User: I have two sequences to work from. The first is the target, an excisionase family DNA binding domain-containing protein from Thermoanaerobacterium: MALVYTTKEAAQLLKVDIKTIYKLKDEHKLQAVKVGSKILITEQSINSYLGIIPAKTENEIRLEEENKRLKEKLRQYERHLSQIKDEILKIDIKAV
The second is the starting antibody Fv, with its VH and VL: VH: EVQLQESGPSLVKPSQTLSLTCSVTGDSITSEYWSWIRKFPGNKLEYMGYILSNGNTKYHPSLKSRISITRDTSKNQYYLQLNSVTTEDTATYYCASGPGSVWGAGTTVTVSS VL: DIVLTQSPATLSVTPGDSVSLSCRASQSIEYSLHWYQQKSHESPRLLIKYVDDLESGIPSRFSGSGSGTDFTLSINSVETEDFGMYFCQQTWDEIPTFGGGTKLEIK

This is the structural model for those sequences.
């Protein structure tokens, strides 16, 4: 069983024009691995695009969703803290 | 129809952090990936990075230590933060959908003392 | 990084002329080459995607060709609204890059 496919093989599997594979890769609907001067498409991303999902427990799915949510919130807080730092520096400069 | 609008300061001092906001209308920011691209004086374009629909980010290697792209899905906005700027960061900054399918109007940022 | 080299840097033409703009990649990028136009005081506009796929709303006088490393944007019978900067872009890499641009100007 192949873990990766060429773009031509992926086009044949999905029954689409080869340019469609490059479009789907660019849209991040398929995942690519660069090997030398060639792009290979991961079997996992083809299966995910086709709706073939490996079995996961309900708890694993829930934890993955919560993890994504928390990472996004953390990034938002980091941005806000940087903005607050810059605003404090502006006040200090003016007072001096 | 998808529209993007940049907002933020037009002047930033060296060593400070450049912070820009892109407001997106006509589509959800979770339905596509969103990018920041800048144009230097002299018409050189640089693709700075993007945020995927799942919230993961990818950055230009030369900017990786200084750049942050984040989003707020409740406001349908995404953000650029560029730390420790120098005069070489003076450019017009664009937000864009995907690789450049739709572009904002651009905002010119000057880094100067 | 994949380097895109555009030539010529400046192309001076009279309206009605047909022109070709070159973009050359430092390695094969297969079909992952796109063309943008930027007029003065405007944002870039996508013209052609994946070498030869004309974007909706772009006049048919624009066309693209090439593959691998050598790509061409052709404008059949240049009109006055076509003057401006033209950039190629590759999406082969995870982070896209742009060429240095060709300025199309009135002779």
């Amino acid at each position: 069983m192949a873990l990766v496919y060429t773009t031509k093989e992926a086009a044949q599997l999905l029954k689409v024009d080869i340019k469609t594979i490059y479009k789907l890769k660019d849209e991040h609907k398929l995942q690519a691995v660069k090997v030398g001067s060639k792009i290979l498409i991961t079997e996992q991303s083809i299966n995910s695009y086709l709706g073939i999902i490996p079995a996961k427990t309900e708890n694993e799915i829930r934890l993955e969703e919560e993890n994504k949510r928390l990472k996004e919130k953390l990034r938002q807080y980091e941005r806000h803290l940087s903005q607050i730092k810059d605003e404090i520096l502006k006040i200090d400069i003016k007072a001096v | 129809e998808v529209q993007l609008q940049e907002s933020g300061p037009s002047l930033v001092k060296p060593s400070q952090t450049l912070s820009l906001t892109c407001s997106v209308t006509g589509d959800s920011i979770t339905s596509e990936y969103w990018s920041w691209i800048r144009k230097f004086p002299g018409n050189k374009l640089e693709y700075m990075g993007y945020i995927l629909s799942n919230g993961n980010t990818k950055y230009h290697p030369s900017l990786k230590s200084r750049i942050s792209i984040t989003r707020d899905t409740s406001k349908n906005q995404y953000y650029l933060q560029l730390n420790s700027v120098t005069t070489e960061d003076t450019a017009t900054y664009y937000c864009a959908s995907g690789p450049g399918s739709v572009w904002g109007a651009g905002t010119t940022v000057t880094v100067s003392s | 990084d994949i380097v895109l080299t555009q030539s010529p840097a400046t192309l001076s033409v009279t309206p009605g002329d047909s022109v070709s703009l070159s973009c050359r990649a430092s390695q094969s990028i297969e079909y992952s080459l796109h063309w943008y136009q930027q007029k003065s005081h405007e944002s870039p506009r996508l013209l052609i995607k994946y070498v030869d796929d004309l974007e909706s709303g772009i006049p048919s006088r624009f066309s693209g060709s090439g593959s691998g490393t050598d790509f061409t944007l052709s404008i059949n019978s240049v009109e006055t609204e076509d003057f401006g900067m033209y950039f190629c872009q590759q999406t082969w890499d995870e982070i896209p890059t742009f060429g240095g641009g060709t300025k199309l100007e009135i002779k």
Where on the target does this antibody sit?

Advisor: It sits mainly on a lysine-rich patch. Helical residues Ile18, Lys19, Tyr22, Lys23, Lys25 and Asp26 lie beside His28 in a loop, with Lys34, Lys38 and Ile39 on nearby strands. VL covers most of this. Its Tyr31 lies against Ile18, Lys19 and Tyr22, its Trp92 covers Tyr22, Ser37, Lys38 and Ile39, and its Asp52, Asp53 and Asp93 pair with lysines. VH reaches Asp26, Glu27 and His28 through Tyr33, Tyr50 and Leu52, while its framework touches the target further along, around Glu72 to Arg79. Residues are numbered sequentially along each chain, not by an antibody scheme. The structures and the binding outcomes in every round are computed predictions, not measurements, and would need experiments to confirm them.

User: The first round makes one replacement in VH, Y59T, in CDR-H2. What does it do?

Advisor: The modelled interaction stays about as strong, so the parent is kept. Tyr59 only grazes the target's Arg75, and Thr59 has no lasting contact at all. A few VH framework contacts appear elsewhere, at the target's Arg79, Ser82 and Asp86. Probably so marginal a tyrosine has little to lose when it shrinks.

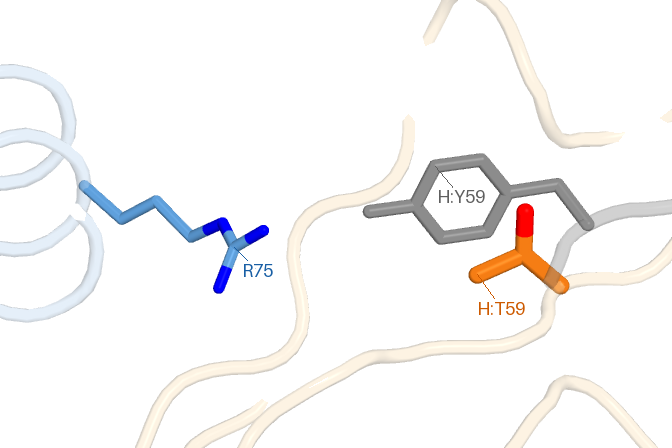
VH Y59T in close-up, with the old side chain in gray, the new one in orange and the target's Arg75 in blue. The close-ups each come from a single predicted structure, whose polar contacts are dashed; the description keeps to bonds found in a majority of the models.

User: Next come three replacements together: Y50L and T57Q in CDR-H2 of VH, and E30L in CDR-L1 of VL. How does that round go?

Advisor: The modelled interaction gets much weaker, and the parent stays. In the parent, VH Tyr50 hydrogen-bonds to the target's His28 and lies against it, and VL Glu30 does the same with Tyr22. VH Thr57 has no steady contact. With all three changed, the model no longer settles on a reliable placement. Leucine can't hydrogen-bond through its side chain, which may hurt at positions 50 and 30, but the round can't say which replacement matters most.

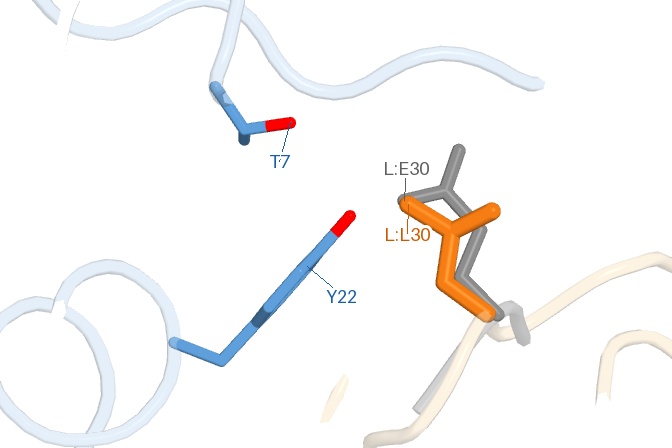
VL E30L, with the variant laid onto the earlier design's pose, near the target's Thr7 and Tyr22.

User: What if VH Thr57 is changed alone, as T57D?

Advisor: There is no real change in the modelled interaction, and the parent carries on. That is despite a new contact: Asp57 forms a salt bridge with the target's Arg75, where Thr57 had nothing steady. Meanwhile, VH Arg71 ends up near Lys68 of the target, another positive charge. That repulsion may offset the gain.

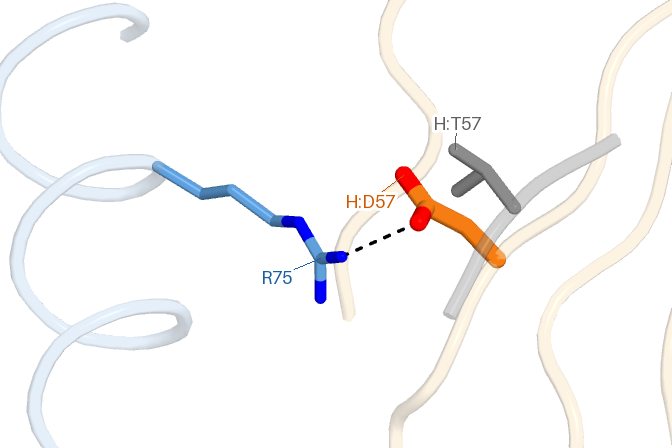
VH T57D, shown with the target's Arg75.

User: Now VL, with Y31R in CDR-L1. Does arginine work there?

Advisor: Not in the model: the predicted interaction becomes far weaker, and the parent is retained. Tyr31 lies against the target's Ile18, Lys19 and Tyr22, and with Arg31 no dependable pose emerges. The likely reason is that the aromatic ring is gone and a positive charge now faces a lysine.

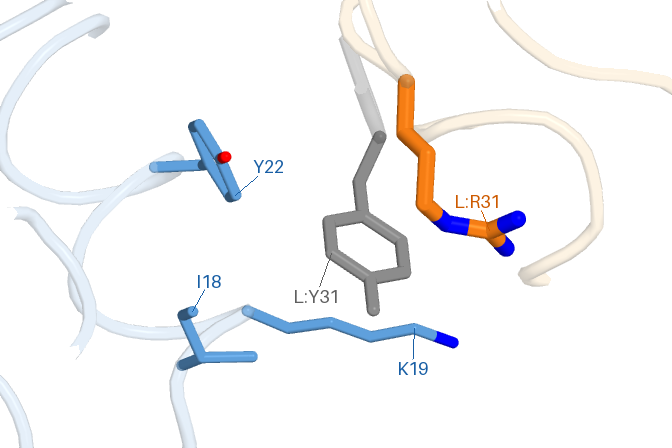
VL Y31R, shown with the target's Ile18, Lys19 and Tyr22.

User: Moving to CDR-H3 of VH, what about P99N?

Advisor: This one makes the modelled interaction stronger, so the Asn99 design becomes the new parent. The contacts don't explain it, because neither Pro99 nor Asn99 has a steady contact with the target. Proline is rigid and asparagine is not, so an effect on the loop itself is possible, but that is a guess.

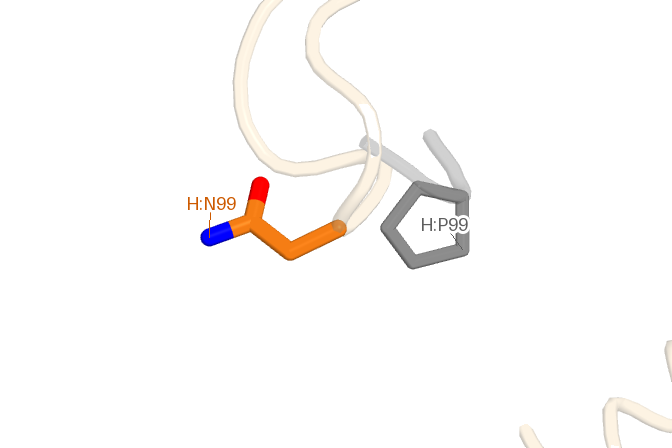
VH P99N, with the old binder laid onto the new pose and no target residue close enough to be drawn.

User: On that parent, the next round combines three VL replacements: Y31D and S32I in CDR-L1, and W92E in CDR-L3. What happens?

Advisor: A large loss: the modelled interaction is far weaker, and the parent stands. Tyr31 still covers Ile18, Lys19 and Tyr22 of the target in that parent, and Trp92 now lies over Lys34, Ser37, Lys38 and Ile39. Ser32 only brushes Tyr22. The variant has no trustworthy pose. Both new acids could in principle attract lysines, so the loss of two aromatic surfaces is the likelier problem, though the three replacements aren't separated.

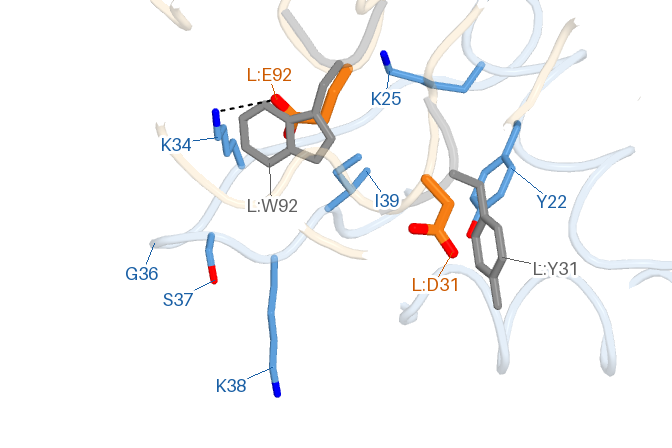
VL Y31D and W92E, shown with the target's Tyr22, Lys25, Lys34, Gly36, Ser37, Lys38 and Ile39.

User: Another VL trio: Y31R in CDR-L1, D52V in CDR-L2 and D93T in CDR-L3. Where does that lead?

Advisor: To a much weaker modelled interaction, with the parent unchanged. Asp52 pairs with the target's Lys19 and Asp93 with its Lys34, and both negative charges disappear while Tyr31 gives way to a positive one. No confident placement remains. The shift in charge is probably unfavorable against lysines, but Y31R alone already costs a great deal, so the other two can't be blamed from this round.

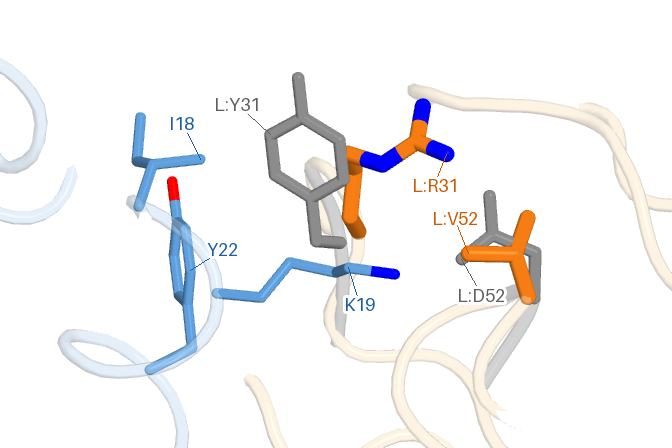
VL Y31R and D52V, with the variant laid onto the earlier design's pose, near the target's Ile18, Lys19 and Tyr22.

User: How about V51I, in CDR-L2 of VL?

Advisor: The modelled interaction strengthens, and Ile51 enters the parent. Here too the contacts are silent, since neither the valine nor the isoleucine steadily touches the target. Isoleucine is slightly larger and just as greasy, so it may fill space within the antibody better, which remains an inference.

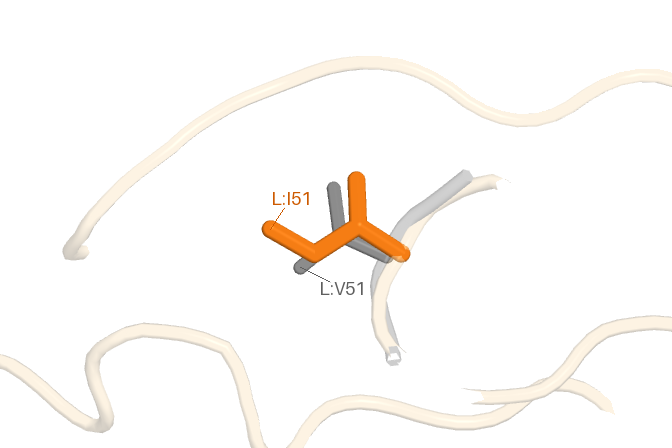
VL V51I, with no target residue close enough to be drawn.

User: Then three more in VL: H34Y in CDR-L1, D53W in CDR-L2 and T91R in CDR-L3. What is the prediction?

Advisor: The modelled interaction is much weaker than the parent's, so the parent stays in place. Many contacts survive. Residue 34 grazes the target's Asp26 before and after, and residue 91 keeps its backbone hydrogen bond to Lys25. Arg91 lies against Asp26, where Thr91 had hydrogen-bonded to it. VL Tyr50 even gains a hydrogen bond to the backbone of Lys23. The clearest loss is the salt bridge from Asp53 to Lys19, replaced by tryptophan packing. Losing that charge pairing may contribute, but the surviving contacts don't account for so large a drop.

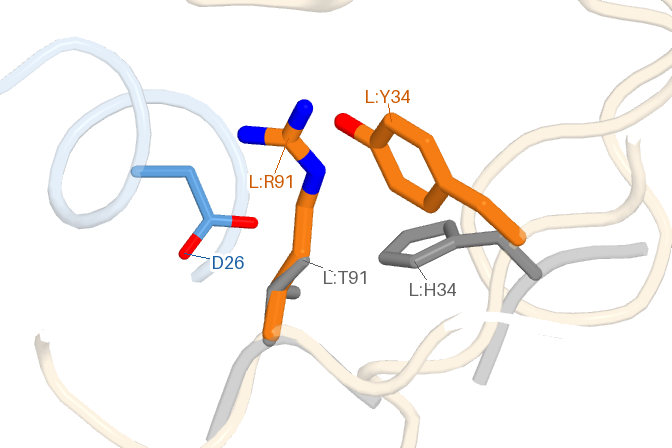
VL H34Y and T91R, shown with the target's Asp26.

User: Back in VH, what does Y33V do in CDR-H1?

Advisor: The predicted strength hardly moves, and the parent remains. That is surprising, as Tyr33 hydrogen-bonds to the backbone of the target's Asp26 and lies against Asp26, Glu27 and His28, whereas the smaller Val33 only brushes Glu27. The inference is that these tyrosine contacts add little to the prediction.

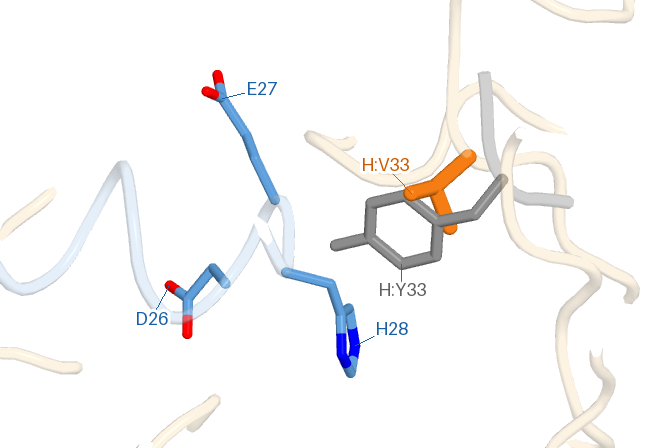
VH Y33V, shown with the target's Asp26, Glu27 and His28.

User: And E30Q in CDR-L1 of VL, which swaps an acid for its neutral counterpart?

Advisor: The modelled interaction gets weaker, and Glu30 stays in the parent. The contacts are the same: either side chain hydrogen-bonds to the target's Tyr22 and packs against it. What differs is the negative charge, which may help next to a surface so rich in lysine.

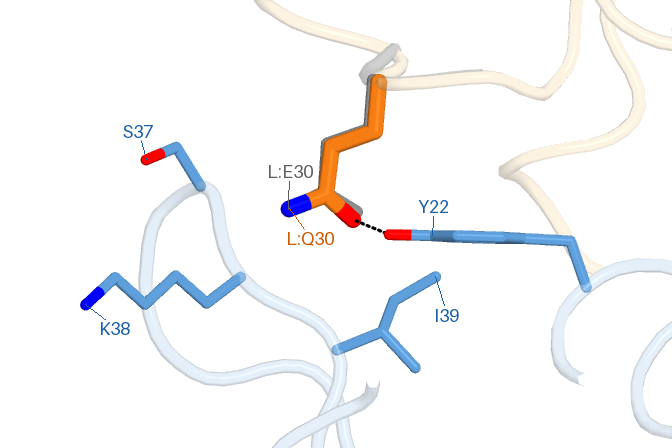
VL E30Q, with the old binder laid onto the new pose, near the target's Tyr22, Ser37, Lys38 and Ile39.

User: Next, three in VH: Y33V in CDR-H1, L52N in CDR-H2 and G100P in CDR-H3. How do they fare together?

Advisor: Together they give a stronger modelled interaction, and all three pass into the parent. The pose shifts. Val33 now packs against the target's His28, and Asn52 hydrogen-bonds to His28 as well as packing there, where Leu52 could only pack. Pro100, like Gly100, makes no steady contact, but neighboring Asn99 now reaches Asp26. A polar side chain beside His28 may help. Still, Y33V alone changes little, and nothing here separates L52N from G100P.

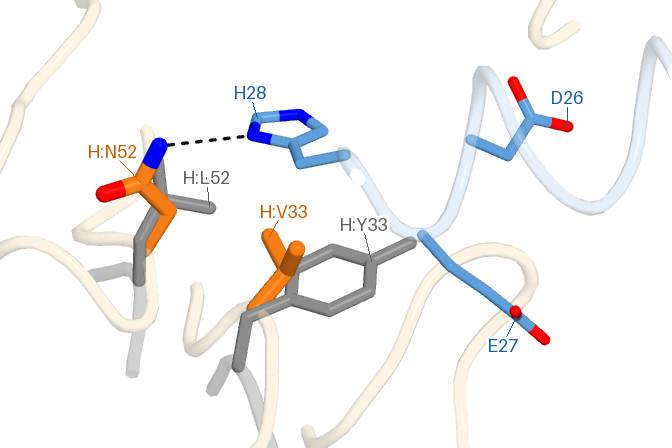
VH Y33V and L52N, shown with the target's Asp26, Glu27 and His28.

User: With that parent, what about D52S in CDR-L2 of VL?

Advisor: Roughly no change in the modelled interaction, so the parent keeps Asp52. The salt bridge to the target's Lys19 becomes a hydrogen bond from Ser52 to the same lysine. Keeping a polar partner there is apparently enough.

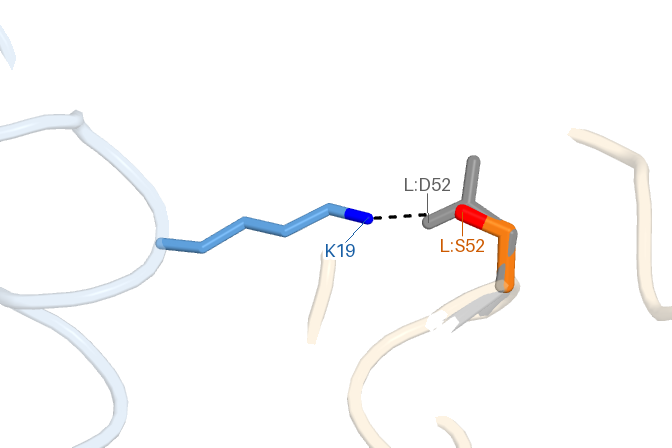
VL D52S, with the old binder laid onto the new pose, near the target's Lys19.

User: Suppose VH position 33 goes back to tyrosine, V33Y?

Advisor: The modelled interaction weakens, and the parent keeps Val33. Tyr33 recovers its hydrogen bond to the backbone of Asp26 on the target, but Asn52 loses both its hydrogen bond to His28 and its packing there. The bulkier tyrosine may not fit well alongside Asn52's contact.

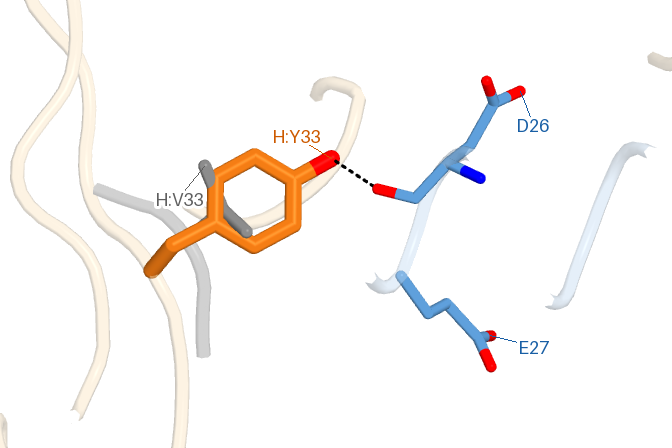
VH V33Y, with the old binder laid onto the new pose, near the target's Asp26 and Glu27.

User: What about reversing a charge in CDR-H2 of VH, K58E?

Advisor: It leaves the modelled interaction about where it was, and the parent is unchanged. Neither Lys58 nor Glu58 has a steady contact with the target, so even a full charge reversal probably has little to act on.

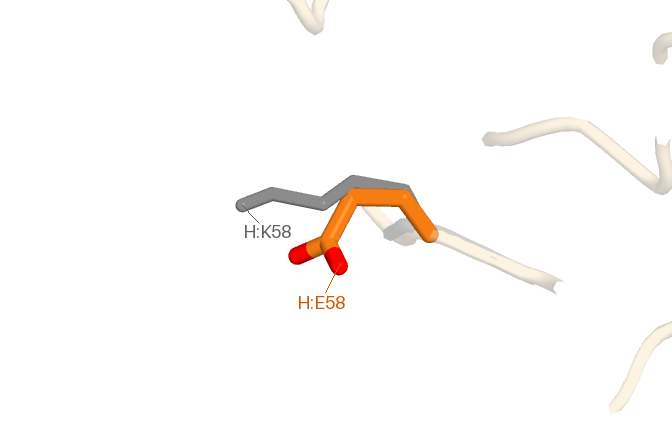
VH K58E, with no target residue close enough to be drawn.

User: And Y50H, also in CDR-H2 of VH?

Advisor: The modelled interaction gets weaker, so Tyr50 stays in the parent. Tyr50 packs against the target's His28, while His50 only just reaches it. The smaller ring probably covers less of that loop residue.

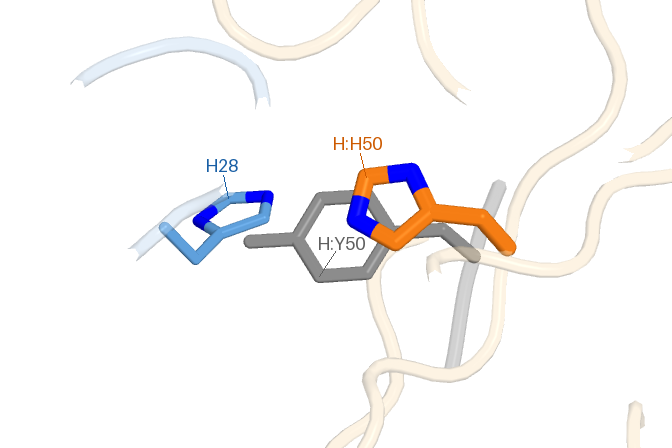
VH Y50H, shown with the target's His28.

User: Now a mixed set: N52L in CDR-H2 of VH, with L33F in CDR-L1 and W92D in CDR-L3 of VL. What comes of it?

Advisor: The modelled interaction holds about level, and the parent is kept. Leu52 packs on the target's His28 but loses the hydrogen bond Asn52 made. VL residue 33 has no steady contact either way. Asp92 gives up most of tryptophan's packing, keeps Ile39 and gains a salt bridge with Lys34. VH Asn99 and VL Ser32 also gain hydrogen bonds to Asp26, the first to its backbone. The new charge pairing may offset the lost packing, though the replacements can't be judged singly.

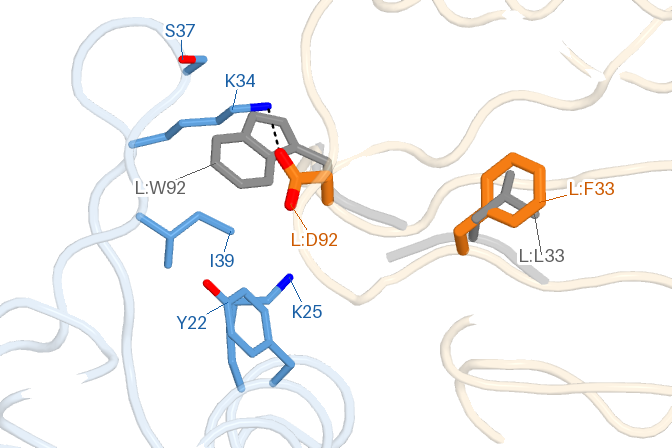
VL L33F and W92D, with the old binder laid onto the new pose, near the target's Tyr22, Lys25, Lys34, Ser37 and Ile39.

User: And V33P in CDR-H1 of VH, combined with Y50W in CDR-L2 and W92R in CDR-L3 of VL?

Advisor: The modelled interaction becomes far weaker, and the parent stands. In that parent, VL Tyr50 hydrogen-bonds to the target's Asp26, makes a backbone hydrogen bond to Lys19, and packs on Lys19, Tyr22 and Lys23. Trp92 covers Lys34, Ser37, Lys38 and Ile39, and VH Val33 packs on His28. The variant has no reliable pose to compare. Arg92 would bring positive charge to a lysine-lined site, a likely handicap, but the three effects remain tangled.

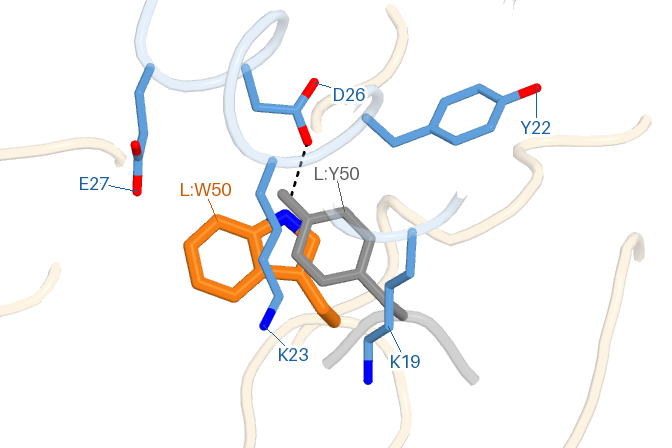
VL Y50W, shown with the target's Lys19, Tyr22, Lys23, Asp26 and Glu27.

User: That was the last round. Which design is best overall, and what does this target want from a binder?

Advisor: The best is the parent set by the VH trio of Y33V, L52N and G100P, which also carries VH P99N and VL V51I. Its modelled interaction is much stronger than the starting design's. Final VH and VL: VH: EVQLQESGPSLVKPSQTLSLTCSVTGDSITSEVWSWIRKFPGNKLEYMGYINSNGNTKYHPSLKSRISITRDTSKNQYYLQLNSVTTEDTATYYCASGNPSVWGAGTTVTVSS VL: DIVLTQSPATLSVTPGDSVSLSCRASQSIEYSLHWYQQKSHESPRLLIKYIDDLESGIPSRFSGSGSGTDFTLSINSVETEDFGMYFCQQTWDEIPTFGGGTKLEIK

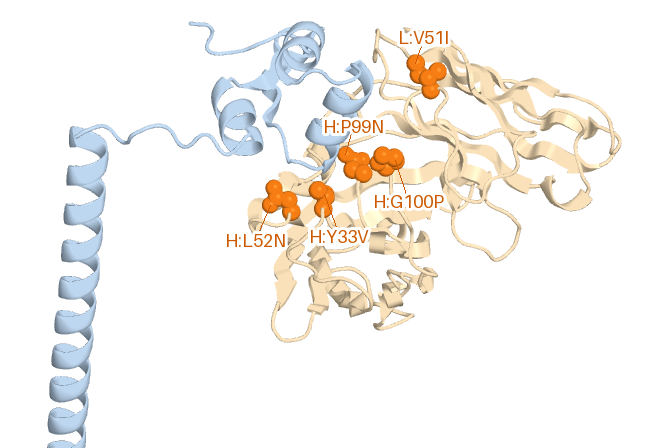
The whole final complex, with the target in pale blue, the binder in pale orange and the side chains that differ from the start as orange spheres.

The predictions favor a VL that brings aromatic and acidic side chains to the lysine-rich patch. Tyr31 is the clearest case: arginine alone there is very costly, and rounds containing arginine or aspartate there also fail. Glu30 is favored over glutamine, even with the same contacts to Tyr22. Asp52 faces Lys19, but serine serves about as well, so a polar group seems sufficient. Asp53 and Asp93 also pair with lysines, and replacing them appears only in losing combinations, so their own worth is unproven.

Trp92 covers Lys34, Ser37, Lys38 and Ile39. Rounds with glutamate or arginine there fail badly, yet one with aspartate holds level, so tryptophan is a sound choice rather than a proven need. VL Tyr50 and Thr91 both reach Asp26 and look worth keeping, though neither is tested alone.

In VH, the predictions favor Tyr50 over histidine against His28. With Asn52 present, they also favor valine over tyrosine at position 33. Asn52 adds a hydrogen bond to His28, but its separate value is unsettled. The gains from P99N and V51I came without direct contacts, a reminder that residues away from the interface can matter. VH positions 57, 58 and 59 look tolerant of the single replacements tried.

What to avoid, on these predictions, is added positive charge facing the lysines, loss of the aromatic ring at VL Tyr31, and the assumption that a new contact always helps: T57D gains a salt bridge and V33Y a hydrogen bond, and neither improves the modelled interaction.